Side-chain swaps in a minibinder against a DUF2750 protein

A tryptophan at the very end of the target chain offers a broad aromatic surface beside an otherwise largely helical site. The target is a DUF2750 domain-containing protein from Xanthomonadaceae, and the binder has 94 residues. All structures and outcomes here come from computation, not from measured binding.

Target sequence: MRNDLPPETPAAAQARAEAVAEWLDAAAFESLLDLDARQGRSLEQCLQSGVVFAVWVPESHAFLFPQWQLDSAGRPSIALSAVLALLRGEYGVSGGERTSGWEELEWLIAPHARLHGSSPSQMLILAPTLVLEAARQDFSSWSADARW

Starting binder: GLEELEELIDELEEEVRRHARDKRLDDIFYYFYARVMERLSAGGLSLEEQQLIQKAFIHIRKKLREEPGSEEAYEYALRGLEFIKRIIRKAKRR

This is the structural model for those sequences.
Amino acid sequence: MRNDLPPETPAAAQARAEAVAEWLDAAAFESLLDLDARQGRSLEQCLQSGVVFAVWVPESHAFLFPQWQLDSAGRPSIALSAVLALLRGEYGVSGGERTSGWEELEWLIAPHARLHGSSPSQMLILAPTLVLEAARQDFSSWSADARW
Amino acid sequence: GLEELEELIDELEEEVRRHARDKRLDDIFYYFYARVMERLSAGGLSLEEQQLIQKAFIHIRKKLREEPGSEEAYEYALRGLEFIKRIIRKAKRR
Repeated sequence: MRNDLPPETPAAAQARAEAVAEWLDAAAFESLLDLDARQGRSLEQCLQSGVVFAVWVPESHAFLFPQWQLDSAGRPSIALSAVLALLRGEYGVSGGERTSGWEELEWLIAPHARLHGSSPSQMLILAPTLVLEAARQDFSSWSADARW
Repeated sequence: GLEELEELIDELEEEVRRHARDKRLDDIFYYFYARVMERLSAGGLSLEEQQLIQKAFIHIRKKLREEPGSEEAYEYALRGLEFIKRIIRKAKRR
């Protein structure tokens, strides 16, 4: 057995880079974000509370923000904070602490059976209730299936 | 199809065994997740079967993150992968 894991494969690194290739930096994202949705909070506070979503890119010391979380008026999806709360409860080691966002992104962009092959990111604005229900089904403590 | 999905799970299991109780074992699942989810939706599995496999991945990864490097988490991951393979094999027999 190896004493340490190899670094992220080139394929995984490329997939992450491709996933965020057209994403917005903080300034560009703030210019699109509806002022009422912020409720006087800074962008960092909105990230912490789950009002908006981003991933942390260590190489650039910056967050990148997907535009697909916003409707045409710049409002985040009504399901977003609830979905992120479920994801952070699952992926946060300390239970609910902010993560780098990459694990949450993995779920958000992957095809989903309950969304008929669409991803949660594709449906987040169009069908927010369906996305939230998919997250509840995936991350609900109601499931007894975790014992094998 | 289901054959490709089973091959992916076998490959993942091989990687898990190669790295055993490494603290970064969860990272191995990251590399397979999108590939597996894509093939789940390609057909051959009921919605319930697809959901069980998605949930199994989520629970395995949670255990590995909560108890990095533990023998219990490693064994849990192997049992979860076997559970996934049983679902796939049952579907193939239909």

At the start, binder helices 3 and 4 surround that tryptophan, W148. Binder Y30, on helix 2, rests against target R16 and E106, and binder R61 forms a salt bridge with E106. Each candidate carries swaps made in the template, the best binder so far.

(1) The binder receives D to E at position 22, Y to K at position 30 and Q to R at position 54. The predicted outcome is a decline in binding. Binder D22 sits in a loop without lasting target contact, whereas Y30 meets target R16 and E106, and binder Q54 meets target H112. The candidate cannot be placed reliably. Lysine may be unwelcome beside the positive R16, but the swaps cannot be separated.

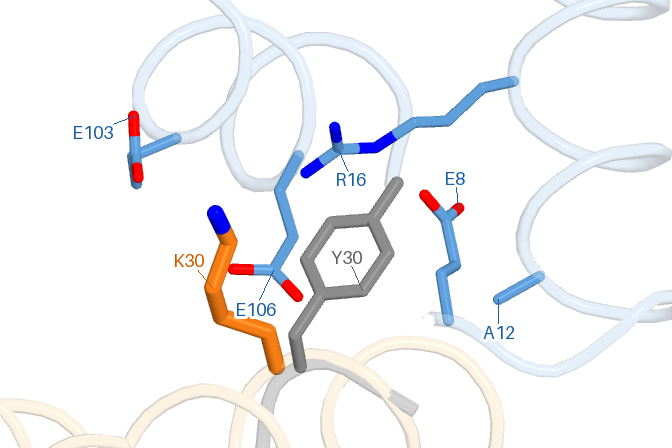
Y to K at position 30, overlaid on the template's pose, with the old side chain gray, the new one orange and target residues including R16 and E106 blue. Each close-up shows one of several predicted models, with close polar atoms joined by dashes; the discussion ignores those that don't recur across predictions.

(2) With R to F at position 21 and I to Y at position 58 in place, modelled binding is worse than the template's. Binder R21 is a loop residue with no steady partner, while I58, on helix 3, nestles against target E90, D138 and F139. No dependable complex emerges; tyrosine may be too bulky for that space.

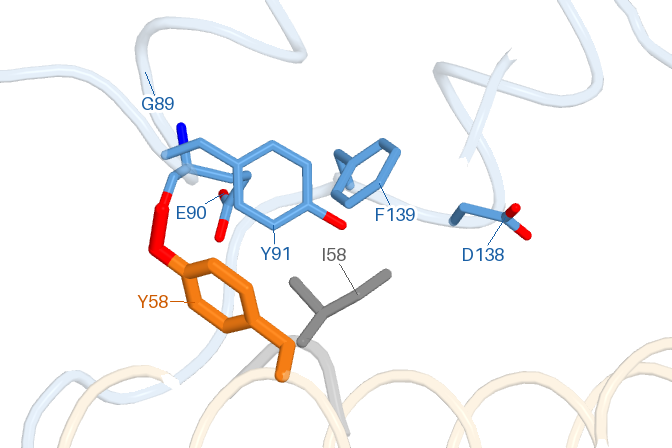
I to Y at position 58, with target E90, Y91, D138 and F139.

(3) The swaps are Y to F at position 30, Q to R at position 54 and H to K at position 59. The predicted hold is far tighter, and this candidate becomes the template. The binder shifts, and its F30 adds target A15, A19, W102, L105 and I109 to tyrosine's partners, suggesting that losing the hydroxyl lets the ring enter a largely nonpolar pocket. Binder R54 keeps target H112 and gains a salt bridge to D138. Binder position 59 trades target A146 and W148 for a salt bridge to E90, and binder D27 now pairs with target R16. No single swap can claim the gain.

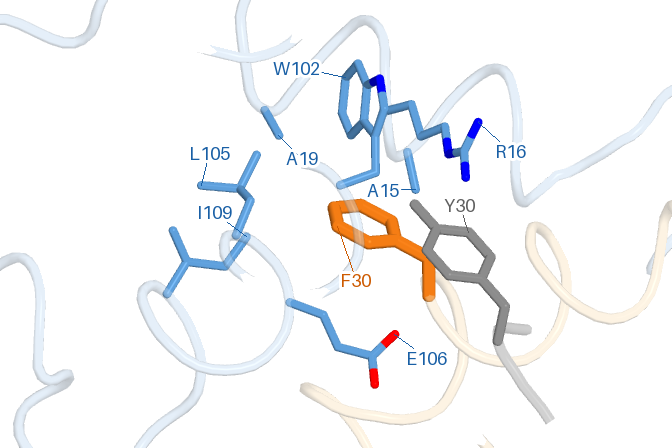
Y to F at position 30, with target A15, R16, A19, W102, L105, E106 and I109.

(4) The candidate with Y to V at position 33 should bind less tightly than the template. On helix 2, binder Y33 spans target E106, W107 and A110; valine reaches only E106. The pose moves, and binder M37 leaves target P111. A short, branched side chain probably cannot cover the surface that the ring does.

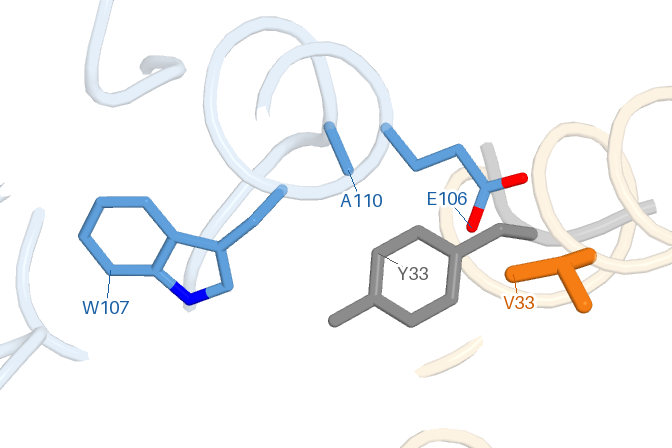
Y to V at position 33, with target E106, W107 and A110.

(5) The binder receives F to Q at position 30. The computed outcome is a steep decline in binding. Glutamine abandons the pocket around target W102 and L105 and lies against P6. The binder repositions, and its D27 loses the salt bridge to target R16. A polar amide appears to be a poor match for this pocket.

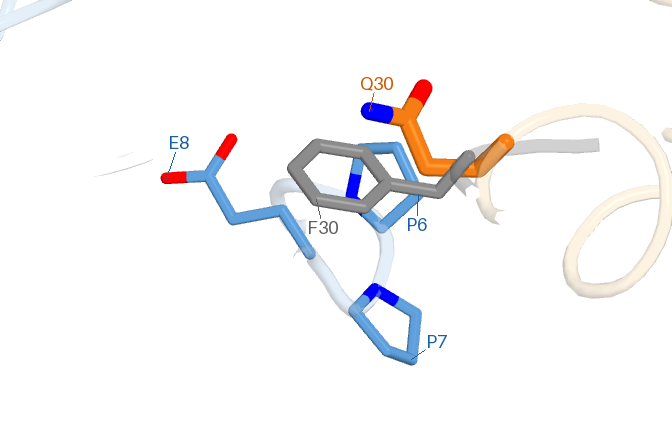
F to Q at position 30, with the old binder overlaid on the new pose, beside target P6, P7 and E8.

(6) With A to L at position 34 and F to H at position 83, the target is predicted to be engaged about as well as before, and the template stays. Binder L34 keeps alanine's contact with target A110 and adds I109, while binder H83 lies against target W148 as phenylalanine does. Both positions seem tolerant, although opposing effects could cancel.

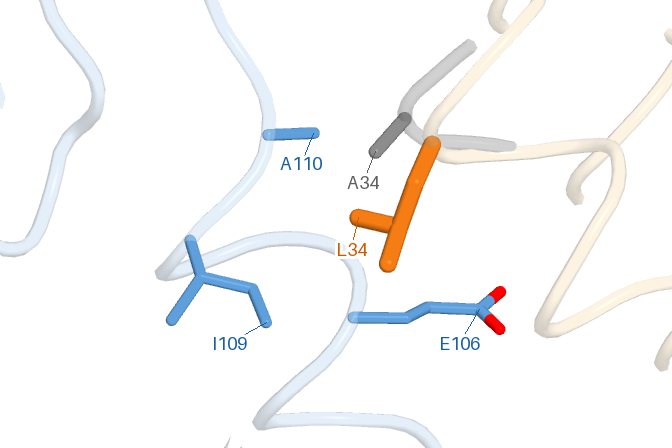
A to L at position 34, with target E106, I109 and A110.

(7) The swaps are L to K at position 8 and F to L at position 30. The expected hold is far looser. Binder L8, on helix 1, has no regular target contact, whereas F30 fills the pocket at target W102. The candidate has no reliable placement. Leucine may fill that pocket less well than a flat ring, though lysine could also disturb the binder's fold.

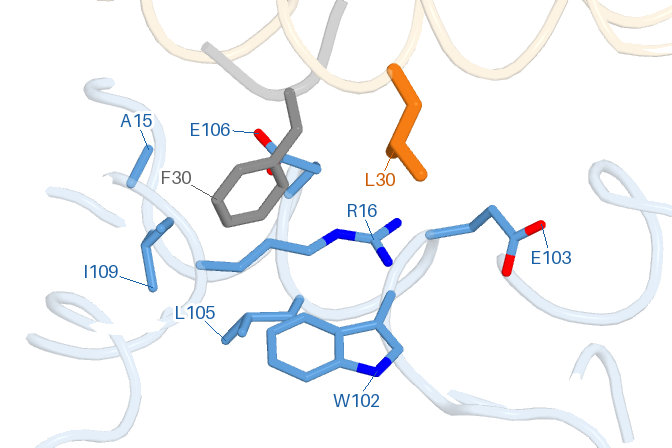
F to L at position 30, with target R16, W102, L105 and I109.

(8) The candidate with Y to N at position 31, K to R at position 59 and G to L at position 80 should bind far less tightly. In the template, binder Y31 covers target A11 and A12, binder K59 pairs with target E90, and binder G80 grazes target W148. The new arrangement is uncertain, so lost cover over the alanines and crowding near W148 are only possible causes.

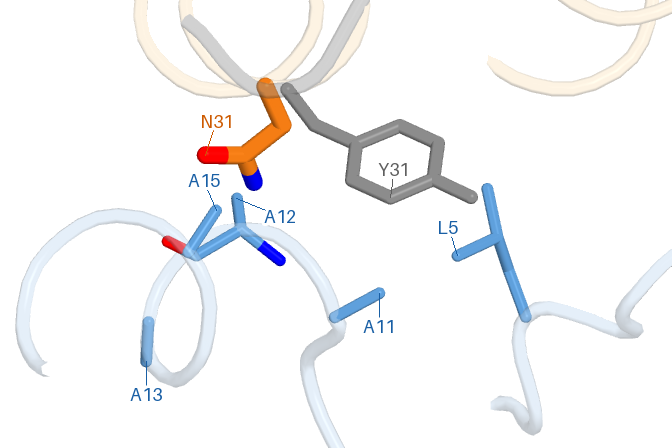
Y to N at position 31, overlaid on the template's pose, with target A11, A12 and A15.

(9) The binder receives K to G at position 23. The predicted outcome is an improvement in binding, and the swap joins the template. Neither residue makes lasting target contact from this loop, so contacts do not explain the gain. Glycine may ease the turn into helix 2.

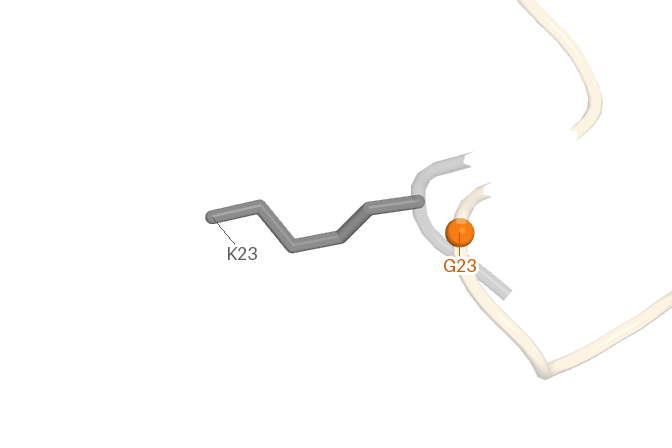
K to G at position 23, with no target residue near enough to draw.

(10) With R to Y at position 35 and R to L at position 79, modelled engagement is far worse. Binder R35 has no steady target partner, but R79, on helix 4, lies against target W148. The candidate settles into no trustworthy pose. Arginine can lay its flat, charged end over an indole ring, an interaction that leucine would forfeit, but either swap could be responsible.

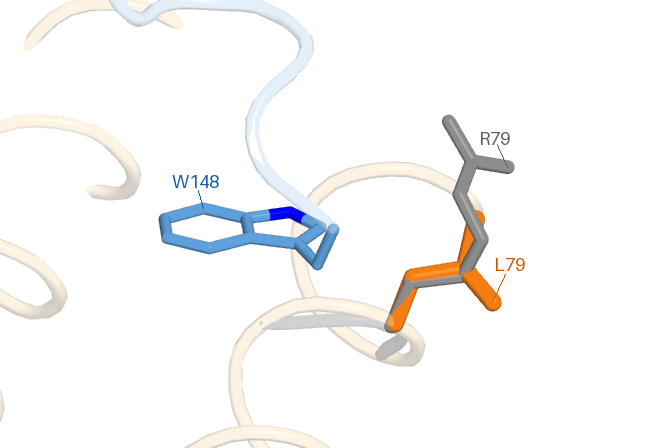
R to L at position 79, overlaid on the template's pose, with target W148.

(11) The swaps are F to L at position 30 and Y to F at position 31. The predicted hold is looser. Binder L30 retains only target R16. Binder position 31 leaves target A11 and A12 and takes over the pocket of A15, A19, W102, L105, E106 and I109, while binder K62 loses target E90. This handover suggests that the pocket prefers phenylalanine to leucine, and that supplying the ring from the next position does not fully compensate.

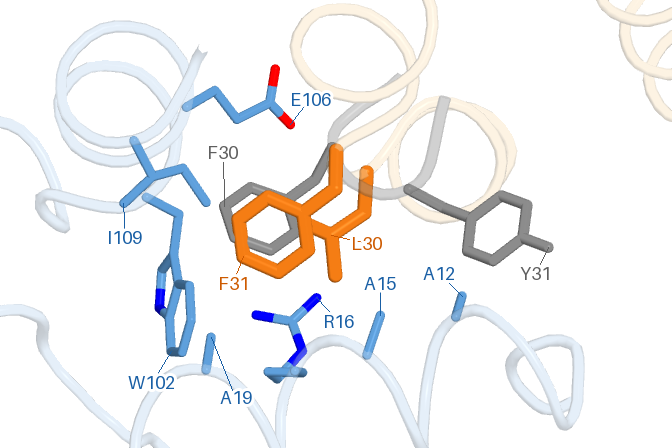
F to L at position 30 and Y to F at position 31, with target A15, R16, W102 and I109.

(12) The candidate with R to I at position 35, K to S at position 59 and R to L at position 61 should bind much more weakly. Binder R35 still lacks a target partner. In this template, binder K59 rests on target W142 and W148, and binder R61 pairs with target E106. No new contacts can be assigned with confidence. Leucine cannot form the salt bridge and serine lacks lysine's reach, so both may contribute.

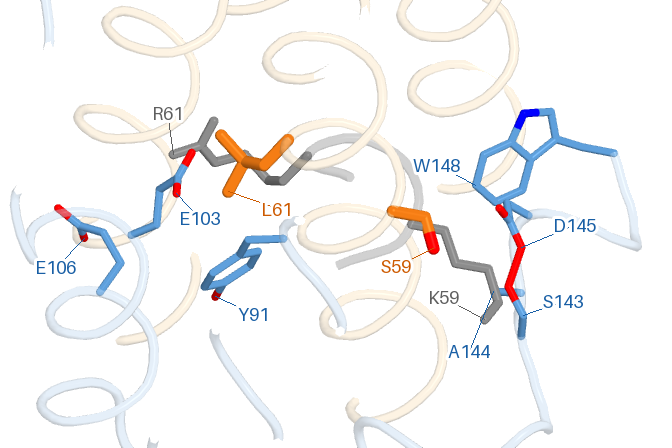
K to S at position 59 and R to L at position 61, with target Y91, E103, E106 and W148.

(13) The binder receives F to L at position 29 and F to I at position 83. Computed binding improves, and both swaps enter the template. Before and after, binder position 29 only brushes target E106, and position 83 meets target W148. Elsewhere, binder F30 gains a backbone hydrogen bond to target E106, and binder R61 settles against target Y91 and E103. The benefit may therefore be indirect.

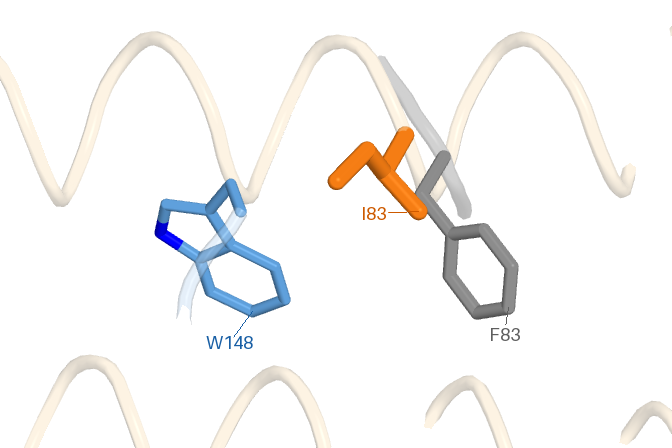
F to I at position 83, with target W148.

(14) With K to N at position 55, I to E at position 60 and R to A at position 79, predicted engagement is far worse. Binder K55 lies against target D138, whereas asparagine only skims Q137 and D138. Target W148 loses both the packing of binder R79 and the light touch of I60, and binder I58 parts from target E90 and Y91. Stripping cover from the tryptophan and positive charge from beside the aspartate plausibly both matter.

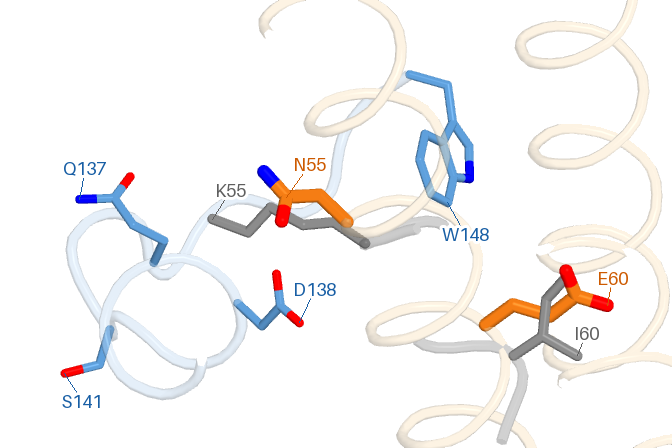
K to N at position 55 and I to E at position 60, with target Q137, D138 and W148.

(15) The swap is I to F at position 83. The expected hold is about the same, and the template keeps isoleucine. The restored ring maintains contact with target W148 and adds A146, without evident benefit. Since this reverses one swap of candidate 13, binder L29 is the likelier source of that gain.

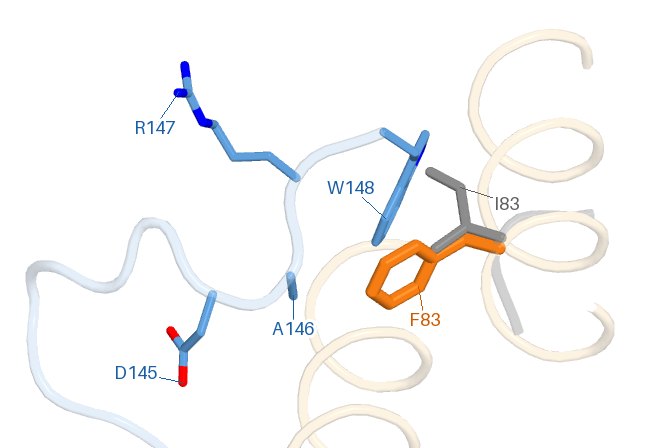
I to F at position 83, with target A146 and W148.

Candidate 13 is the best design overall, with a confidently modelled interface and far better predicted binding than the start. It carries the new residues G23, L29, F30, R54, K59 and I83.

Final binder: GLEELEELIDELEEEVRRHARDGRLDDILFYFYARVMERLSAGGLSLEEQQLIRKAFIKIRKKLREEPGSEEAYEYALRGLEIIKRIIRKAKRR

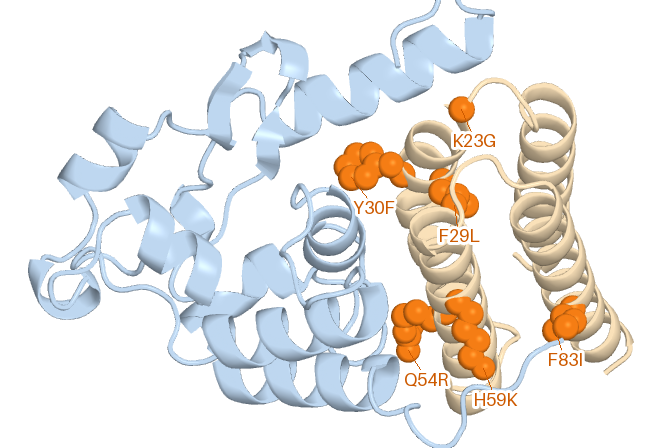
The final complex, with the target pale blue, the binder pale orange and side chains that differ from the start as orange spheres.

The predictions favor phenylalanine at binder position 30, in the pocket around target W102 and L105, supported by a large ring such as tyrosine at position 33. They also favor positive side chains facing the target's acids: binder R54 at target D138 and binder R61 at target E106, with a compact, nonpolar I58 between them. Target W148 appears best served by long basic residues at binder positions 59 and 79, while position 83 accepts several side chains. Evidence for positions 54, 58, 59, 61 and 79 comes only from combined swaps. Outside the main contacts, binder G23 and probably L29 help. The predictions argue against polar or smaller residues at position 30, shortening position 33, and giving up the arginines at 61 and 79.